The surface this minibinder covers is a helix running into a long loop, with a short strand beside them. The helix offers acidic, basic and aromatic side chains; the loop mixes greasy residues with charged ones. The target is a TITAN-like protein from Lamiales, and the chain shown may be one domain of it.

Target sequence: MADQFQKKRPNPNNNKNAKKKNSEQHEFEFCQVCKLNHNKGRRHIYFPSHKNSLSSLLMRFQSKLSDVKFFVKTPIILRPEHADRSCLWCIFCDCDILELDSTFACGNAIRHLASEEHWKRVKGFMWKHGGEKDRVDSFRISEADFAKVNFELRS

Starting binder, 69 residues: MSEFLKEILEKGEEFYEELSKRGDKLARPYFSALIQAIEDGDEELAEKIFAHLELKLEEHIENEEEEEQ

On the target, D67, F70 and F71 lie on the helix, I76 through S86 on the loop, and C87 and L88 on the strand. The starting binder met them with a loop (D24 to L26) and two helices. Its second helix carried R28, P29, Y30, S32 and Q36; its third carried L45, H52, K56 and E59. The structures and every outcome below are computed, and no experiment has confirmed them.

## P29N

So, the P29N mutant versus the template: it was predicted to bind weaker. Position 29 is near the start of the binder's second helix, where proline lay against the target's F71 and C106. Asparagine still touched F71 and hydrogen-bonded to S86, but left C106. Nearby, the binder's R28 lost its contacts with H82. A likely reason is that a polar side chain suits this partly greasy spot less well than proline. The template stayed as it was.

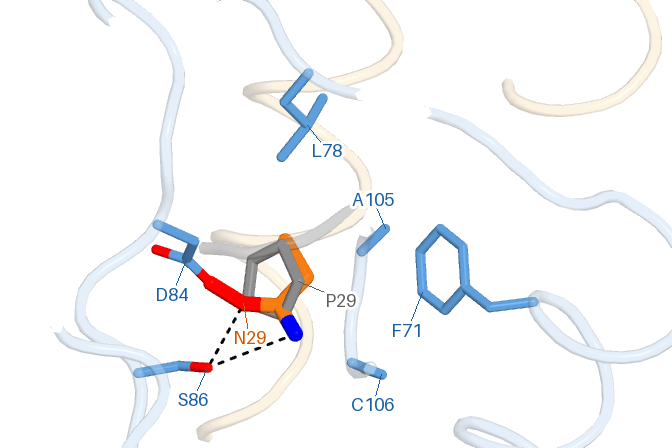
Close-up of P29N, with the old side chain in gray, the new one in orange and target residues F71, L78, D84, S86, A105 and C106 in blue. The close-ups each come from a single predicted structure, whose polar contacts are dashed; the description keeps to bonds found in a majority of the models.

## P29Y

P29Y, checked in silico, looked like a binder downgrade. Tyrosine at the same helix position reached further than proline had: it kept F71 and C106 and added S86 and E99. Yet R28 lost hydrogen bonds to the backbone of E81 and H82, and the binder's L26 came away from V68. More contact at position 29 therefore did not mean a better prediction. The larger side chain may have disturbed its neighbors, though the contacts do not prove it. The template was kept.

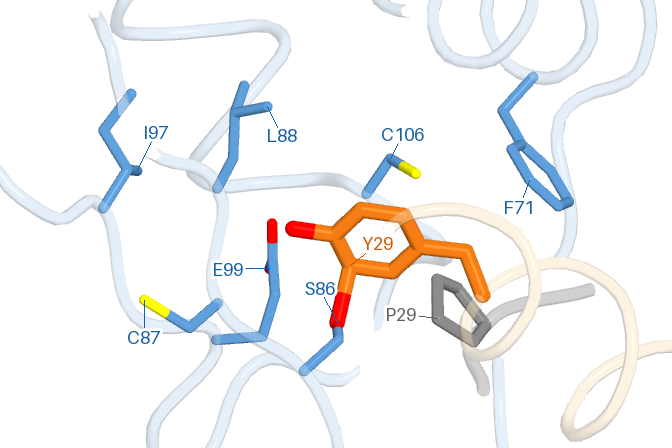
Close-up of P29Y, showing target residues F71, S86, C87, L88, I97, E99 and C106.

## H52Y

Relative to the template, H52Y made the modelled interaction with the target stronger. Residue 52 is on the binder's third helix, facing the target's D67. Histidine had hydrogen-bonded to that aspartate; tyrosine kept a hydrogen bond and also lay against it. Elsewhere, the binder's K25 formed a salt bridge with D96, and L45 moved from I76 to T74. The larger side chain's added contact may have contributed, but those other shifts came with it. H52Y was carried forward as the new template.

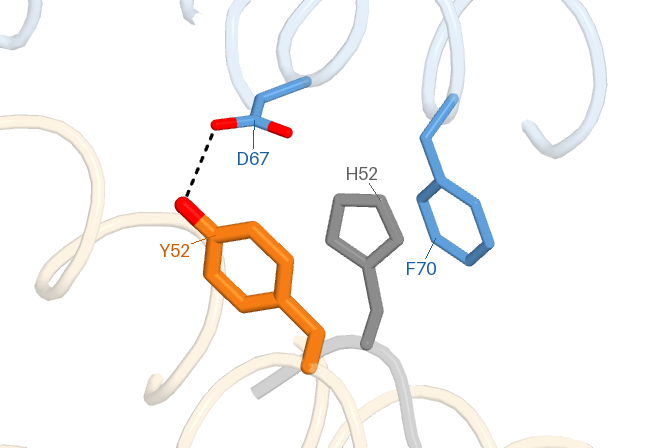
Close-up of H52Y, showing target residues D67 and F70.

## K25G

Introduced into this binder, K25G was predicted to be a neutral change for binding. K25 sits in the loop before the second helix, where it touched the target's S86 and C87 and paired with D96. Glycine has no side chain to do either, and only grazed S86 and C87. R28 also lost its salt bridge with D84, while P29 gained contact with F71 and A105. The lysine's charge pair probably added little overall, or its loss was offset nearby. The template did not change.

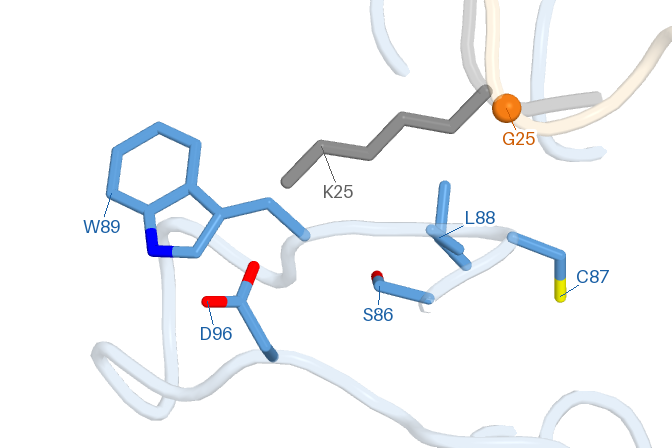
Close-up of K25G, showing target residues S86, C87, L88, W89 and D96.

## Y30K

Binding was evaluated for Y30K, which was predicted to help. Y30, on the second helix, had hydrogen-bonded to the backbone of D67 and rested on D67, F70 and F71. Lysine gave up that hydrogen bond and F70, stayed against D67 and F71, and formed a salt bridge with D67. The whole binder also resettled on the target, and K25 lost its pairing with D96. Opposite charges at D67 offer one plausible contribution, but the wider shift prevents a firm assignment. Y30K joined H52Y in the template.

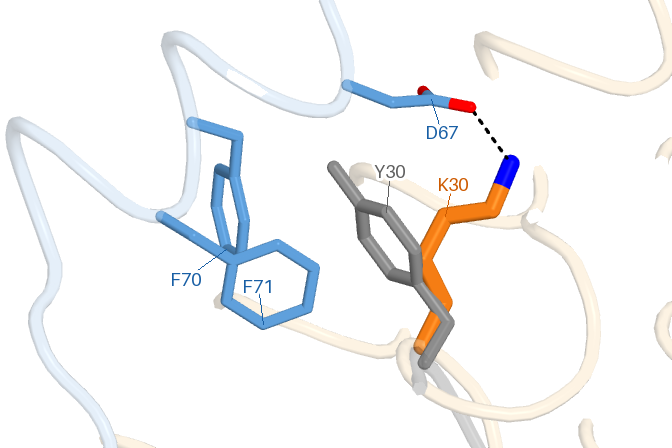
Close-up of Y30K, showing target residues D67, F70 and F71.

## K56M

So, the K56M mutant versus the template: the two were predicted to bind the same. On the third helix, K56 made a salt bridge with the target's D67 and hydrogen bonds to S63 and S66. Methionine is uncharged and kept only the contact with D67. The binder's K30 shifted too, trading its own salt bridge with D67 for a hydrogen bond to that residue's backbone and contact with F70. Losing so many polar contacts without a predicted penalty suggests that they were not decisive. The template stood.

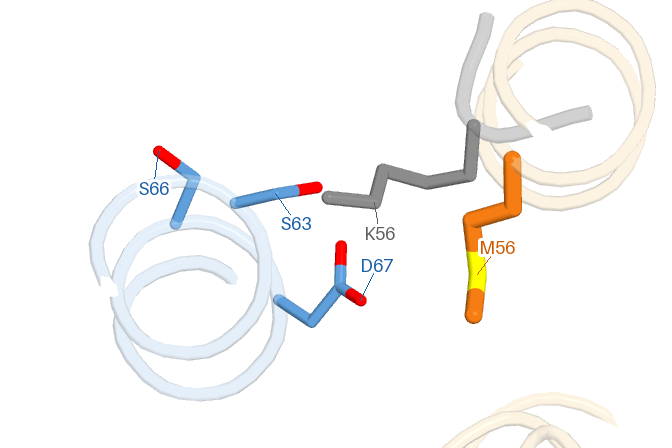
Close-up of K56M, showing target residues S63, S66 and D67.

## K30F

K30F, checked in silico, looked like a wash. Phenylalanine replaced the lysine recently brought in on the second helix. It could not form the salt bridge with D67, but it lay across D67, F70 and F71, and the binder shifted its position again. Aromatic contact may have made up for the missing charge. That also weakens the case for the salt bridge as the full explanation of lysine's earlier advantage over tyrosine. K30 stayed in the template.

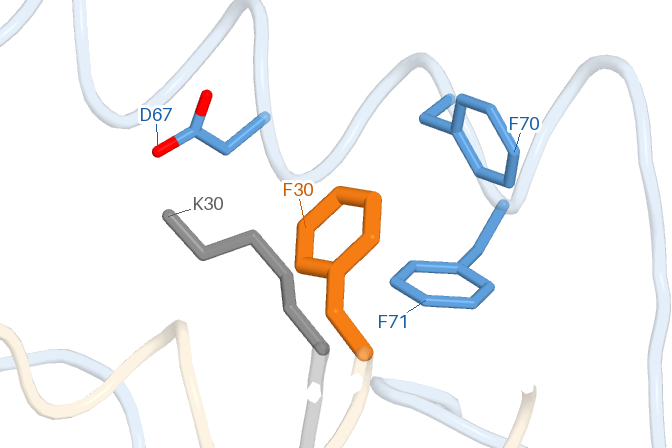
Close-up of K30F, showing target residues D67, F70 and F71.

## L45Y

Relative to the template, L45Y made the predicted interaction with the target much weaker. L45, at the start of the third helix, made only slight contact with T74 in the template, although it had rested on I76 in the starting design. With tyrosine there, the model no longer placed the binder reliably, so no new contacts can be read. A bulkier side chain carrying a polar hydroxyl may simply not fit this position. The template was retained.

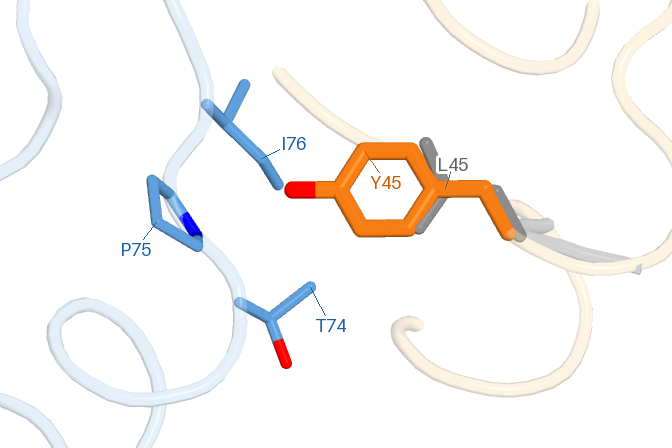
Close-up of L45Y, with the mutant laid onto the earlier design's pose and target residues T74, P75 and I76 shown.

## L26A

Introduced into this binder, L26A was predicted to be a large setback for binding. L26 is in the loop leading to the second helix, and its side chain reached K64, D67 and L88 on the target. Alanine touched only D67. Around it, A33 lost I76 and E59 lost its hydrogen bond to S63, while P29 picked up C87. The simplest inference is that alanine is too small to replace leucine's greasy contact, especially at L88. The template was unchanged.

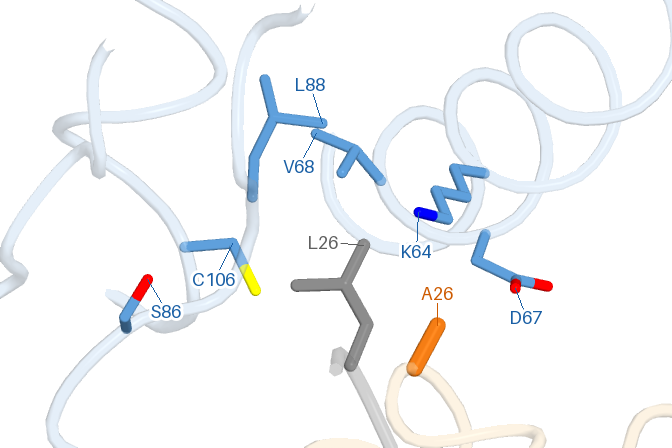
Close-up of L26A, showing target residues K64, D67, V68, S86, L88 and C106.

## S32K

Binding was evaluated for S32K, which was predicted to hurt. S32 sits on the second helix and only brushed the target's L78 and H82. Lysine pressed more fully against both, so its direct contact grew. Farther off, the binder's E67 lost its salt bridge with R60, and N63 lost M59. A long, charged side chain may suit this spot poorly, but the local contacts alone do not explain the result. Serine stayed.

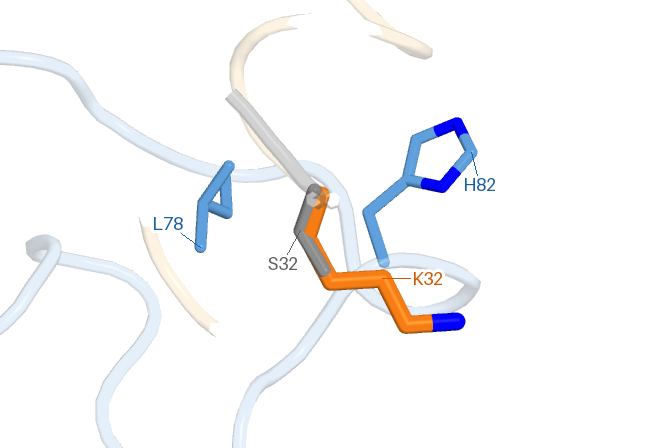
Close-up of S32K, showing target residues L78 and H82.

## S32T

So, the S32T mutant versus the template: they were predicted to bind the same. Threonine is only slightly larger than serine and keeps the hydroxyl. At position 32 it hydrogen-bonded to the backbone of H82 and rested against that residue, but no longer touched L78. The extra hydrogen bond brought no predicted gain. The result fits a position that accepts a small, uncharged polar side chain. The template still carried serine.

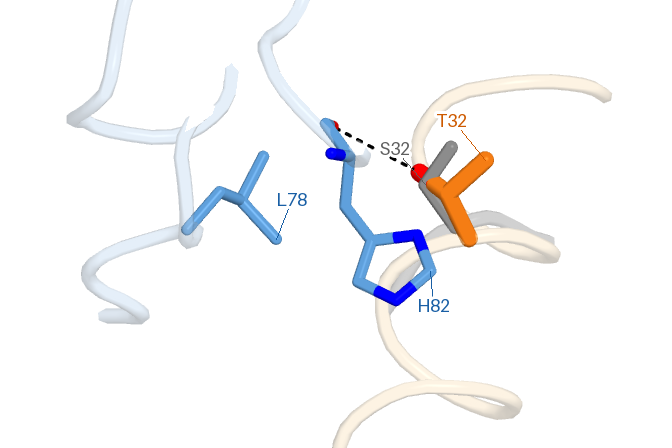
Close-up of S32T, showing target residues L78 and H82.

## Y52N

Y52N, checked in silico, looked like a wash. By now, Y52 on the third helix hydrogen-bonded to S66 and D67 and lay against D67 and F70. Asparagine kept only the contact with F70. The binder's K48 also lost a hydrogen bond to T74. Since so much contact disappeared at no predicted cost, the tyrosine's bonds to D67 cannot be called essential in this template. Y52 was kept.

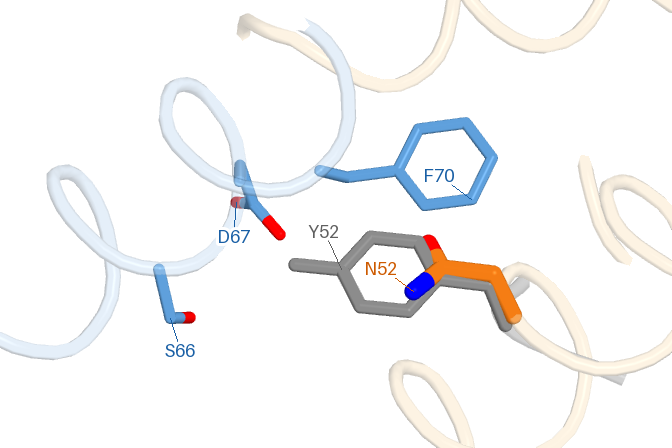
Close-up of Y52N, showing target residues S66, D67 and F70.

## E67F

Relative to the template, E67F made the modelled interaction with the target neither stronger nor weaker. E67 is near the binder's C-terminal end, where it touched M59 and formed a salt bridge with R60. Phenylalanine gave up both and rested on S56 instead. The binder's E59 also lost its contact with S63. The charge pair at this edge probably contributes little, or the new contact offset it. The template remained in place.

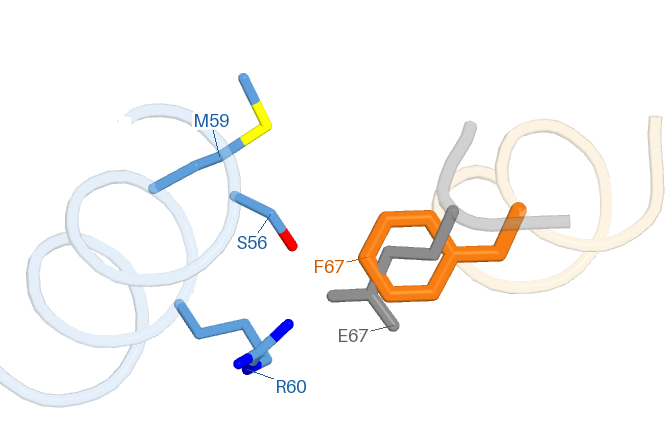
Close-up of E67F, showing target residues S56, M59 and R60.

## R28M

Introduced into this binder, R28M was predicted to be a major setback for binding. R28, at the start of the second helix, lay against R85 despite the like charges. Methionine removed that clash of charge, kept R85 and added H82. S32 gained hydrogen bonds to H82 and the backbone of R79, while Q36 lost one to the backbone of I77. On contacts alone, this drop is unexplained. The template kept its arginine.

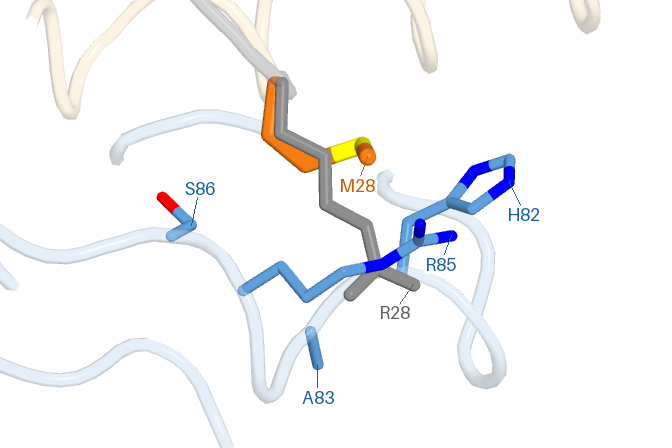
Close-up of R28M, showing target residues H82, A83, R85 and S86.

## Y52D

Binding was evaluated for Y52D, which was predicted neither to help nor to hurt. Aspartate lost the tyrosine's hydrogen bonds to S66 and D67 and placed a second negative charge near D67, though it still touched F70. K30 gained contact with F70, while E67 lost its salt bridge with R60. Like charges would be expected to repel, yet no penalty appeared, and the contacts do not show why. Y52 remained.

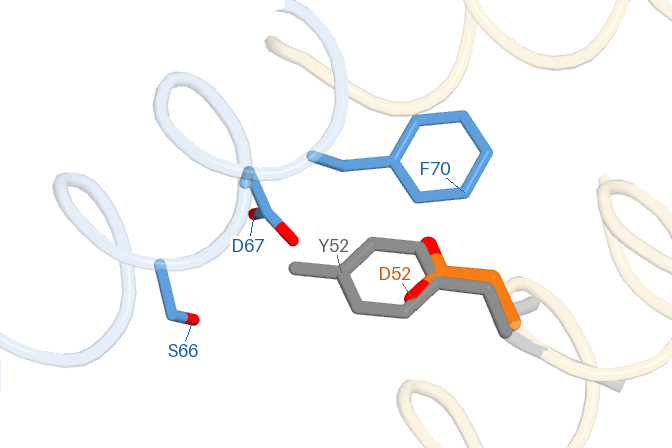
Close-up of Y52D, showing target residues S66, D67 and F70.

## E67G

So, the E67G mutant versus the template: they were predicted to bind the same. Glycine made no lasting contact with the target, giving up both M59 and the salt bridge with R60. N63 also lost M59, while I49 gained I76. Removing the whole side chain without a predicted cost suggests that this position matters little. The template was left alone.

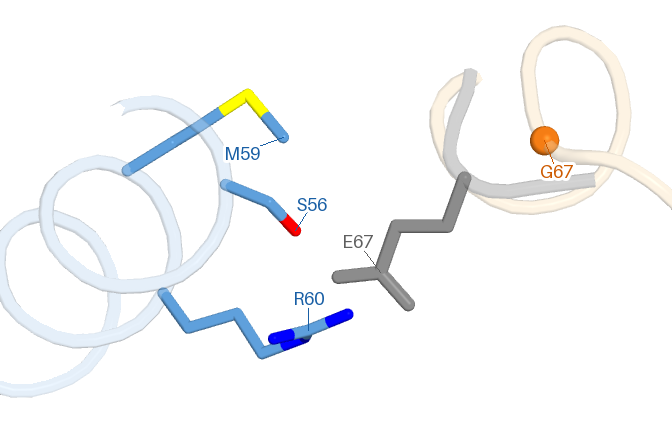
Close-up of E67G, showing target residues S56, M59 and R60.

## The final design

The best design was the starting binder with H52Y plus Y30K, predicted to bind far better than the start.

Final binder: MSEFLKEILEKGEEFYEELSKRGDKLARPKFSALIQAIEDGDEELAEKIFAYLELKLEEHIENEEEEEQ

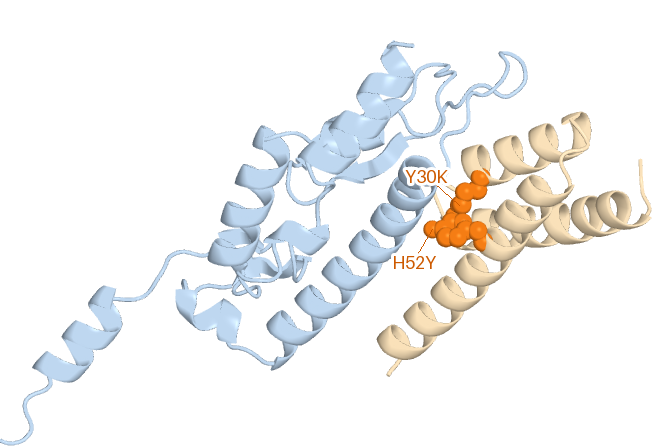
The whole final complex, with the target in pale blue, the binder in pale orange and the side chains that differ from the start as orange spheres.

## What this target wants from a binder

The predictions favor a greasy anchor in the binder's loop: L26, reaching K64, D67 and L88. Cutting it to alanine carried a large predicted cost. They also favor leucine at 45 over tyrosine, and proline at 29 over either asparagine or tyrosine. R28 should stay in preference to methionine, although its contacts do not reveal why.

Facing D67, F70 and F71, position 30 accepted lysine or phenylalanine equally well, and lysine was favored over tyrosine. Either charge or aromatic contact may serve there. At position 52, tyrosine was favored over histidine in the starting design, but asparagine and aspartate matched it once K30 was present. It is therefore a tolerant position, not proof that an aromatic is needed.

Near L78 and H82, position 32 favors a small polar side chain such as serine or threonine over lysine. Positions 25, 56 and 67 look free to vary: losing their salt bridges cost nothing in the predictions. Q36, E39 and D40 contact R79, and I49 rests on F70, but none of these was varied, so their importance remains open.

The main things to avoid are shrinking L26, enlarging L45 to tyrosine, replacing R28 with methionine, and judging a mutation by its count of polar contacts alone.